# Fitting a nanobody to a SHOCT domain-containing protein

This site poses a problem of mixed chemistry: aromatic and aliphatic side chains lie among charges of both signs, so a binder must cover nonpolar surface without stranding polar groups away from water. The target is a SHOCT domain-containing protein from the Terrabacteria group, possibly a single domain of it, and the binder is a nanobody. Every structure and outcome here is computed, and none comes from a binding measurement.

Target sequence: MKISGPQDREPTAQELQELEKLKAIIERTIADGKLTKAEFTRIKNVIRADNKVTFEEMRLVTTLIYEKIEIGELVWVWD

Starting nanobody: QVQLQESGGGLVQPGGSLRLSCAASGTIDRNSALGWYRQAPGKERELVASIFRDHLIFYAESVEGRFTISRDNVKNTLYLQMNSLKPEDTAMYYCRDFRTDSWGQGTQVTVSS

Here is the predicted structure of the unmutated complex.
């Protein structure tokens, strides 16, 4: 199920594997309900490691991080 | 349902600057997740920058240090300040709201001597 902007293509098998790794990293990082600047930086670096940022990677960040912060399930730790 | 409209593109020489704007017709607030994408001819669309709550900011490596994303929630406007422009920055630039999966129509940036 993908509803996307113009000209998006289906992810490759490699992209799906990287997406599963990113999801696991995010879930482990936010497991205590907190997210620090250092942790977010590490997540950003994982996303950029393959020299591309896919639509699906940003969807994970939106759903697992931004939306959870909005509803209070995840708290940004100010440092 | 947010409608997005980009402006501020144009023709600029290498080393120059442009500021892109993205006007939203609906309300954007601190919980809006917004960003800029770009697409050059023959290439895939790529994320340029994103912003959530003014401090969760992401930049593509190719633009980090040169571009600055910001927003003004009073004006319902997202910005991209582009400095030290290079020919490889030539592309159609699109504004996106990640929560509603909304896209603007795009504004062309051409960096050429």
């Amino acid at each position: 199920m993908k509803i996307s902007g113009p000209q998006d293509r289906e992810p490759t098998a490699q992209e799906l594997q990287e997406l599963e790794k990113l999801k696991a990293i995010i879930e482990r990082t936010i497991a205590d309900g907190k997210l620090t600047k250092a942790e977010f930086t590490r997540i950003k670096n994982v996303i950029r490691a393959d020299n591309k940022v896919t639509f699906e990677e940003m969807r994970l960040v939106t759903t697992l991080i931004y939306e959870k912060i909005e509803i209070g399930e995840l708290v940004w730790v100010w440092d | 349902q947010v409608q997005l409209q980009e402006s501020g593109g144009g023709l600029v020489q290498p080393g120059g600057s442009l500021r892109l704007s993205c006007a939203a017709s609906g309300t954007i607030d601190r919980n809006s997740a917004l960003g800029w994408y770009r697409q050059a001819p023959g290439k895939e669309r790529e994320l340029v920058a994103s912003i959530f709550r003014d401090h969760l900011i992401f930049y593509a490596e190719s633009v980090e240090g040169r571009f600055t994303i910001s927003r003004d929630n009073v004006k319902n406007t997202l910005y991209l300040q582009m400095n030290s422009l290079k020919p490889e920055d030539t592309a159609m630039y699109y504004c996106r709201d990640f929560r509603t999966d909304s896209w603007g129509q795009g504004t062309q940036v051409t960096v050429s001597s």

Numbering is sequential along each chain, not by an antibody scheme. At the start, the binder's CDR2 loop lays F52, H55 and L56 across a hydrophobic patch formed by target F40, Y66, I69, W76 and W78. In CDR3, F98 rests on target M58 and R99 pairs with target E70. Framework residues E44 and E64 form salt bridges with target R9 and R48, respectively.

Each variant is made from the best design so far, called the baseline, and compared with it. All mutations are in the binder.

## 1. L56T/I57V

What happens when two CDR2 neighbors shrink through L56T/I57V?

Predicted binding is weaker. L56 packs against target F40, Y66 and W76, whereas T56 only grazes target F40, K44, R48 and Y66. The backbone hydrogen bond at binder position 57 moves from target K44 to R48, the binder shifts, and its F52 and H55 lose packing on target I69 and W76. Threonine may be too short and polar for the patch, though neither mutation is tested alone.

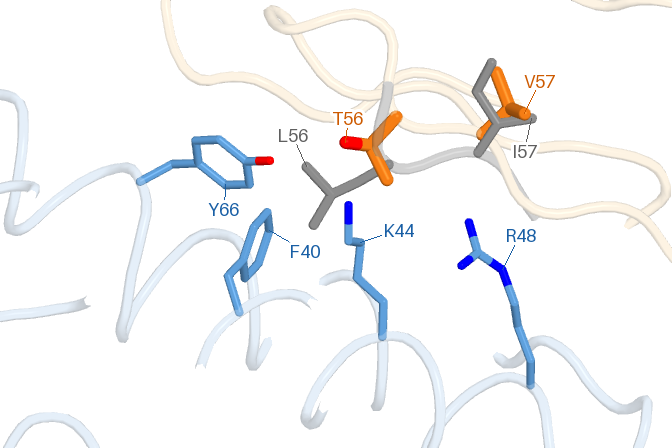
L56T/I57V near target F40, K44, R48 and Y66, with the old binder laid onto the new pose; old side chains are gray, new ones orange and target residues blue. These views use one predicted model apiece and draw its polar contacts as dashes; a bond that most other predictions lack is treated as absent in the text.

## 2. A33L/S50L

How does the design respond to the added bulk of A33L/S50L?

It scores far below the baseline. In CDR1, A33 sits against target Y66, while S50 in CDR2 lightly touches target M58 and Y66. With both leucines, the binder cannot be placed reliably on the target. Crowding is a plausible cause, but there are no dependable new contacts to confirm it.

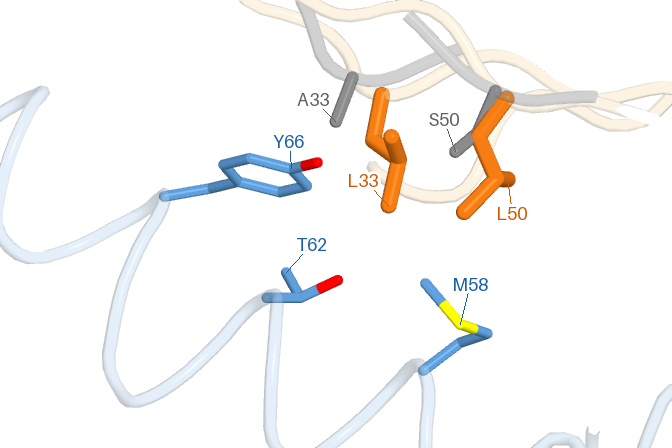
A33L/S50L with target M58, T62 and Y66.

## 3. R53I

Does trading charge for a branched hydrocarbon, R53I in CDR2, help or hurt?

The variant is a poorer predicted binder. R53 only brushes target I69 and E70, while I53 packs against target W76. The contacts alone do not explain the decline, although arginine may offer a longer-range attraction to this acidic part of the target.

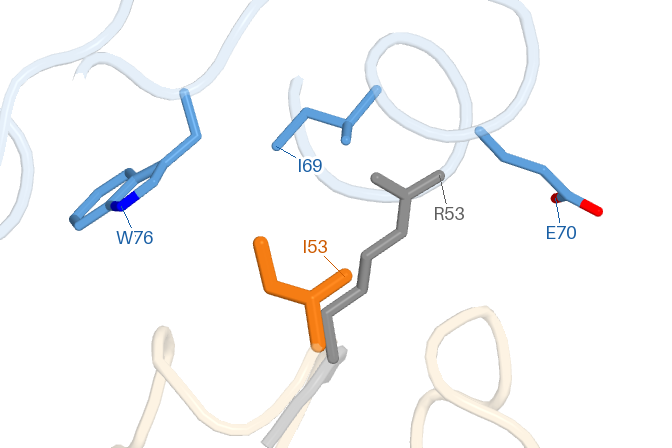
R53I with target I69, E70 and W76.

## 4. L56M/R96K

What comes of the conservative pair L56M/R96K?

Predicted binding is stronger, and both mutations enter the baseline. In CDR2, M56 keeps leucine's contacts with target F40, Y66 and W76 and also reaches I69. Position 96 in CDR3 just skims target F55 as either arginine or lysine. Methionine's flexible reach could account for the gain, but a contribution from lysine cannot be excluded.

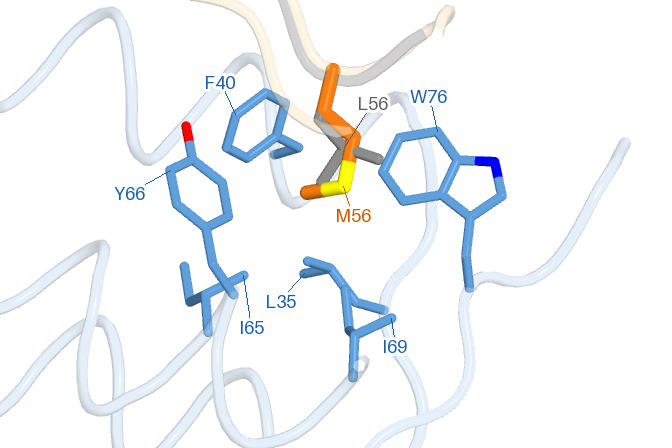
L56M among target L35, F40, I65, Y66, I69 and W76.

## 5. S50L/D101T

How does S50L/D101T, spanning CDR2 and CDR3, compare with the baseline?

It is a much poorer predicted binder. Beforehand, S50 makes only glancing contact with target M58 and Y66, as D101 does with target I3. Afterward, no trustworthy binding arrangement emerges. Both variants carrying S50L behave this way, which suggests limited room at binder position 50, although each includes a second mutation.

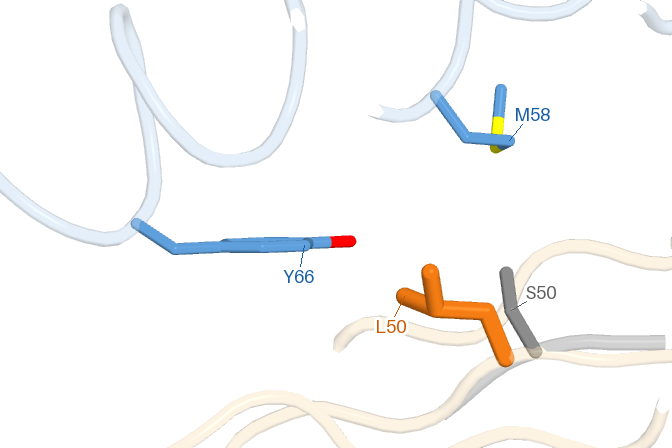
S50L beside target M58 and Y66.

## 6. F52D

What follows when F52D replaces a CDR2 ring with a carboxylate?

Predicted binding is far weaker. F52 lies against target Y66 and I69, and with aspartate the binder has no convincing placement. A short, charged side chain is probably unable to cover these hydrophobic residues, and it may also be repelled by nearby target E70.

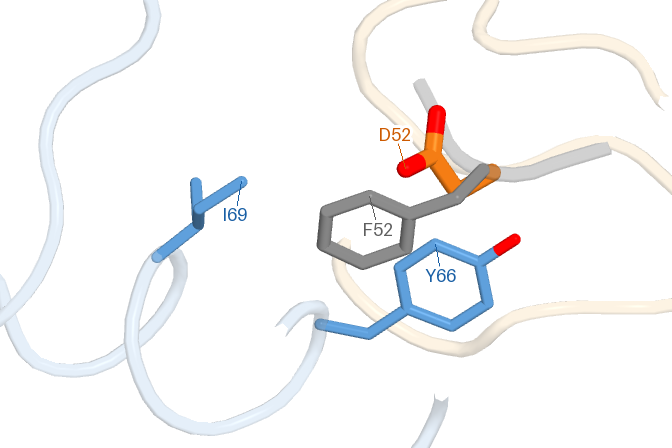
F52D near target Y66 and I69, with the variant laid onto the earlier design's pose.

## 7. F98R

How does a positive charge fare in CDR3 with F98R?

The variant scores below the baseline. F98 packs against target M58, while R98 lies on target T62 and forms salt bridges with E67 and E70. Binder L47 also gains a backbone hydrogen bond with target V53. These gains do not explain the result; perhaps the new ion pairs fail to repay the cost of stripping water from the charges.

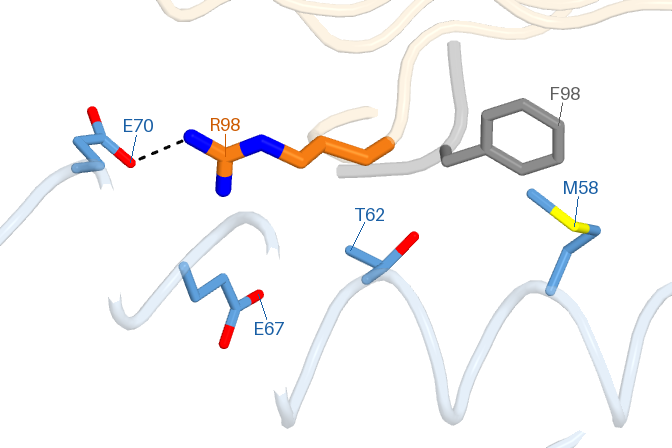
F98R with target M58, T62, E67 and E70.

## 8. R53N/D101E

What is the net effect of R53N/D101E?

The result is weaker predicted binding. In CDR2, N53 gives up arginine's faint contacts with target I69 and E70 and finds no lasting partner. In CDR3, E101 forms a salt bridge with target R59, where D101 merely grazes target I3. As with R53I, losing the arginine may be costly, but the two mutations cannot be separated here.

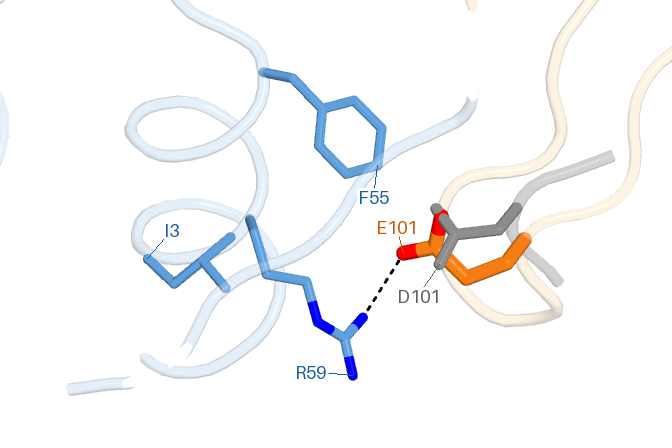
D101E near target I3, F55 and R59.

## 9. F98E/D101E

Where do two CDR3 glutamates, F98E/D101E, leave the design?

They make it a poorer predicted binder. Binder position 98 trades packing on target M58 for T62. E101 exchanges aspartate's light touch on target I3 for packing on target F55 and a salt bridge with R59. The added contacts offer no clear explanation, though placing an extra negative charge in the interface may outweigh them.

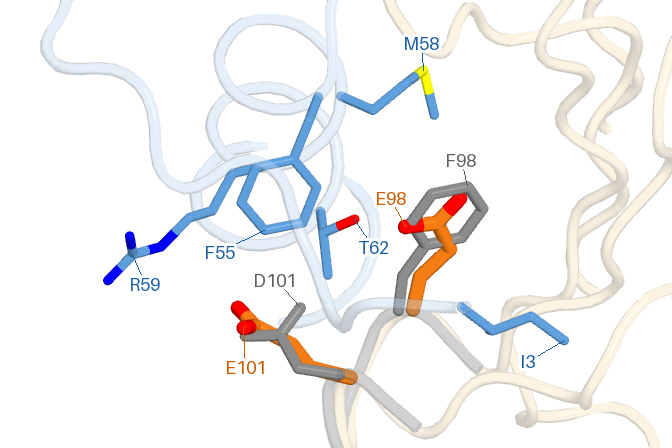
F98E/D101E with target I3, F55, M58, R59 and T62.

## 10. F58I

What does the switch from aromatic to aliphatic in F58I do?

It gives stronger predicted binding and is carried forward. In CDR2, F58 contacts target K44, I47, R48 and V53. I58 keeps target K44 but otherwise packs against F40 and M58. The smaller, branched side chain seems to fit better toward this hydrophobic surface, beside the area that binder M56 covers.

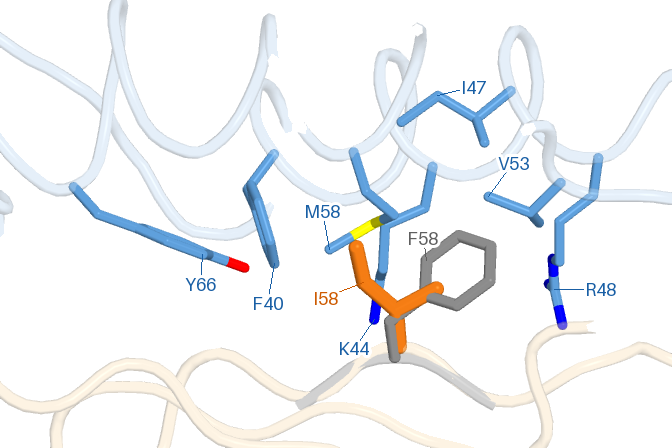
F58I among target F40, K44, I47, R48, V53, M58 and Y66.

## 11. N31S/F52Y

How do the hydroxyl groups introduced by N31S/F52Y affect the design?

Predicted binding is about the same, so the baseline stands. Position 31 in CDR1 touches target E70 either way. In CDR2, Y52 retains packing on target Y66 and I69, extends it to E70, and hydrogen-bonds to E70 and the Y66 backbone. Meanwhile, binder R53 replaces R99 as the salt-bridge partner of target E70. Keeping the ring probably preserves what matters, while the polar changes roughly cancel.

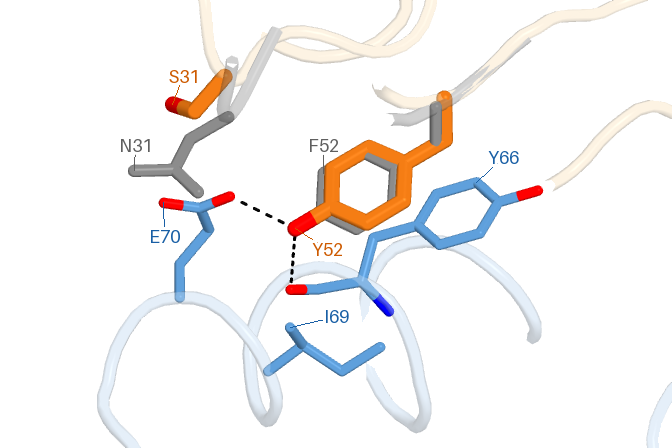
N31S/F52Y with target Y66, I69 and E70.

## 12. D101R

What results from reversing a CDR3 charge with D101R?

This variant scores below the baseline. In the current baseline, D101 forms a salt bridge with target R59, whereas R101 makes no persistent contact with the target. The likely cost is the lost ion pair, perhaps compounded by repulsion between the arginines.

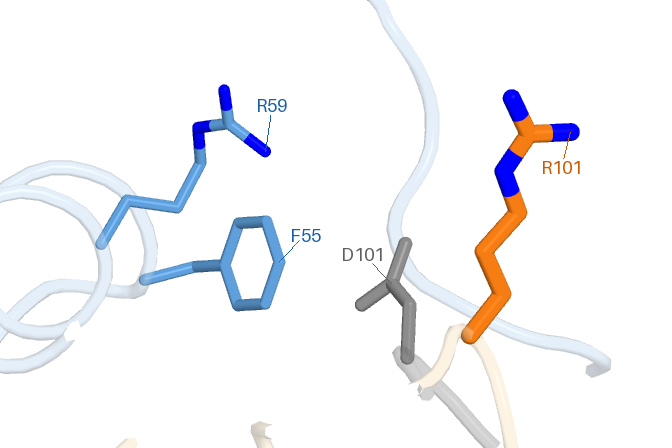
D101R near target F55 and R59.

## 13. I57L/F98L

How does I57L/F98L, which puts leucine into CDR2 and CDR3, turn out?

It scores about level with the baseline and is not adopted. Binder position 57 keeps its hydrogen bond to target K44, which uses the binder's backbone and so needs no particular side chain. L98 only brushes target M58, T62 and Y66, where F98 packs firmly on M58. This hints that the ring at position 98 is dispensable.

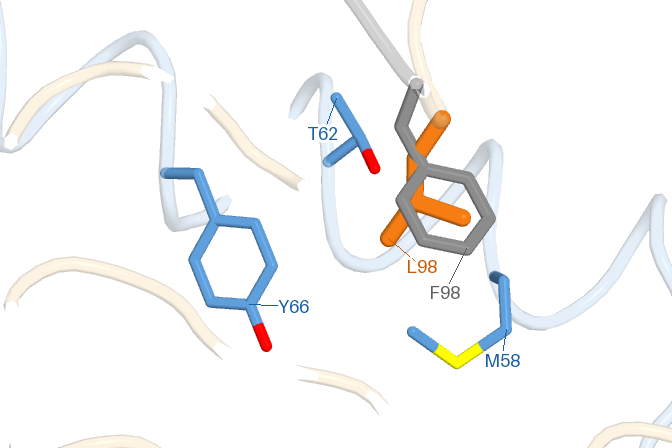
F98L with target M58, T62 and Y66.

## 14. M56L/F98Q

What happens when M56L/F98Q restores the CDR2 leucine and adds an amide to CDR3?

The variant is a better predicted binder and becomes the baseline. L56 keeps target F40, Y66 and W76 but loses I69. Q98 leaves target M58, packs on T62 and makes a backbone hydrogen bond to R59. In the framework, L47 gains a backbone-to-backbone hydrogen bond with target V53, and Q39 replaces W103 against target P6. Neutral glutamine may suit its polar surroundings, although the gain belongs to the pair of mutations.

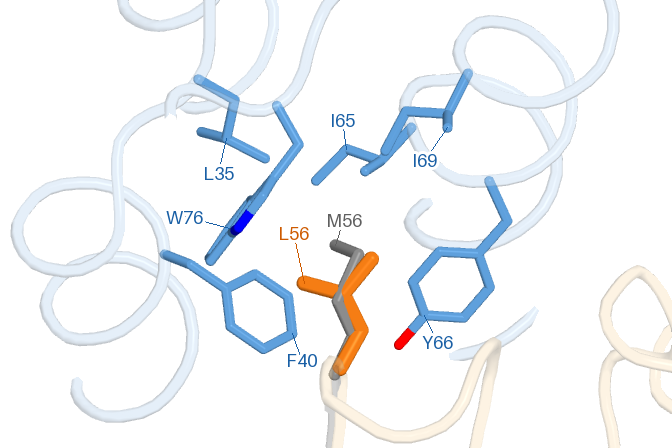
M56L among target L35, F40, I65, Y66, I69 and W76.

## 15. Q98L/R99E

What is the effect of the adjacent CDR3 mutations Q98L/R99E?

Predicted binding becomes much weaker. Q98's contacts with target R59 and T62 disappear, as do R99's salt bridges with target E67 and E70. Both new residues lie against target F55, with the binder in a different pose. Charge reversal opposite the glutamates is the likelier culprit, since leucine at position 98 is tolerated in variant 13, but it is not isolated.

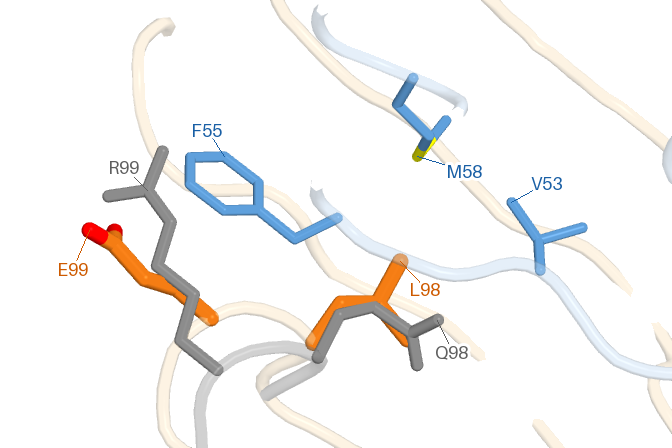
Q98L/R99E near target V53, F55 and M58, with the old binder laid onto the new pose.

## 16. N31Y/H55P

How does N31Y/H55P, in CDR1 and CDR2, perform?

It falls far below the baseline. Y31 still touches target E70 and P55 still touches target W76 and W78, so their contacts do not explain the drop. Elsewhere, binder F52 loses target I69, and binder R99 loses its salt bridge with target E70. Proline may distort CDR2, or tyrosine may displace its neighbors.

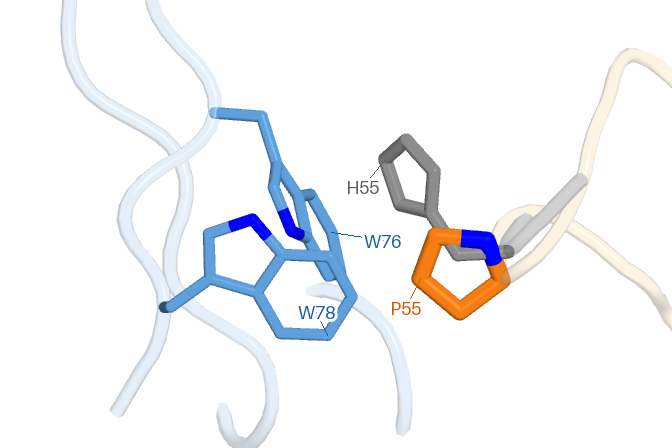
H55P beside target W76 and W78.

## 17. Q98E

What does Q98E do by changing charge while nearly preserving shape?

It makes predicted binding weaker. Like glutamine, E98 in CDR3 packs on target T62 and makes a backbone hydrogen bond to R59. With these contacts unchanged, charge is the probable cause: a carboxylate is harder to remove from water, and target E67 and E70 lie along the same helix.

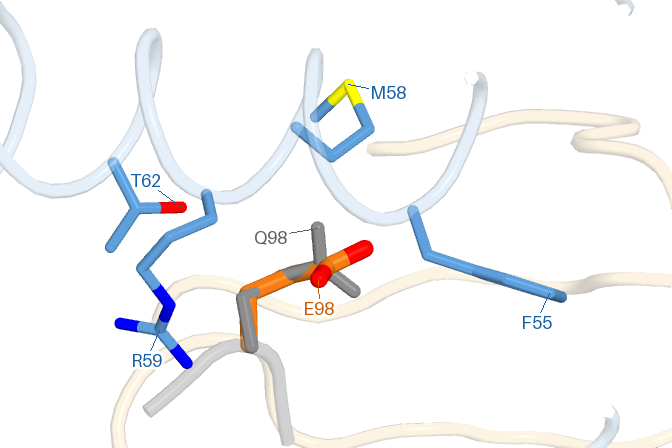
Q98E with target F55, M58, R59 and T62.

## 18. H55Y/L56W

How do the larger aromatics of H55Y/L56W fare in CDR2?

They yield a poorer predicted binder. Y55 contacts target Y66 instead of W76 and W78. W56 keeps target F40 and Y66, loses W76, spreads onto K44, I47, M58 and V61, and hydrogen-bonds to the M58 backbone. The binder takes a different pose, suggesting that the added bulk fits only at the expense of contact with the target's tryptophans.

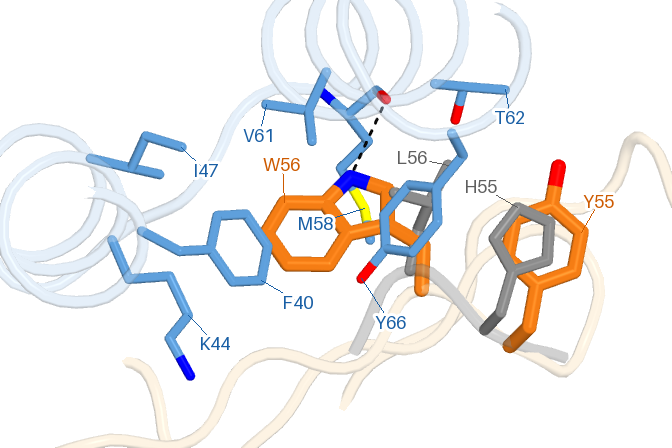
H55Y/L56W near target F40, K44, I47, M58, V61, T62 and Y66, with the old binder laid onto the new pose.

## What the target wants

The best design is variant 14, which carries F58I/R96K/F98Q relative to the start. Its predicted binding is far stronger than the starting nanobody's, and its interface is modelled with confidence.

Final nanobody: QVQLQESGGGLVQPGGSLRLSCAASGTIDRNSALGWYRQAPGKERELVASIFRDHLIIYAESVEGRFTISRDNVKNTLYLQMNSLKPEDTAMYYCKDQRTDSWGQGTQVTVSS

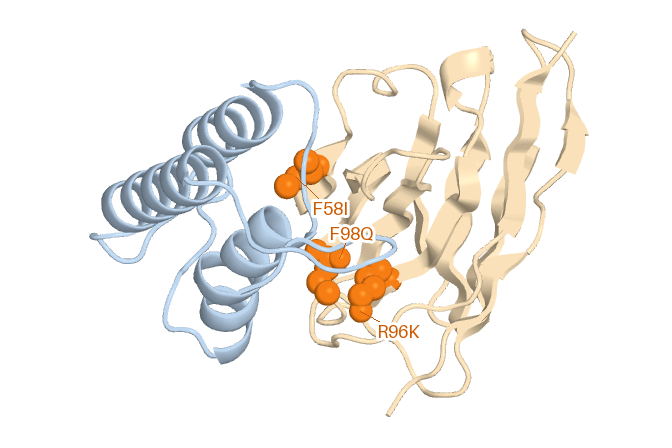
The final complex, with the target pale blue, the binder pale orange and the side chains that differ from the start as orange spheres.

The predictions favor a closely fitted, largely hydrophobic CDR2. That means an aromatic ring at binder position 52 against target Y66 and I69, leucine or methionine at 56 against target F40, Y66 and W76, and isoleucine at 58 against target F40 and M58. Binder H55 is retained against target W76 and W78.

In CDR3, they favor matched polarity: neutral Q98 beside target T62, positive R99 facing target E67 and E70, and negative D101 facing target R59. The framework supports these loops, with L47 bonded to the backbone of target V53, E44 paired with target R9 and K52, and E64 with target R48.

The predictions disfavor aspartate at binder position 52, either charge at 98, arginine at 101 and loss of R53. On the less certain evidence of paired mutations, they also disfavor bulk at 33 and 50, proline at 55, threonine or tryptophan at 56, and glutamate at 99. Overall, they favor side chains whose size and charge suit their surroundings over those that simply add contacts.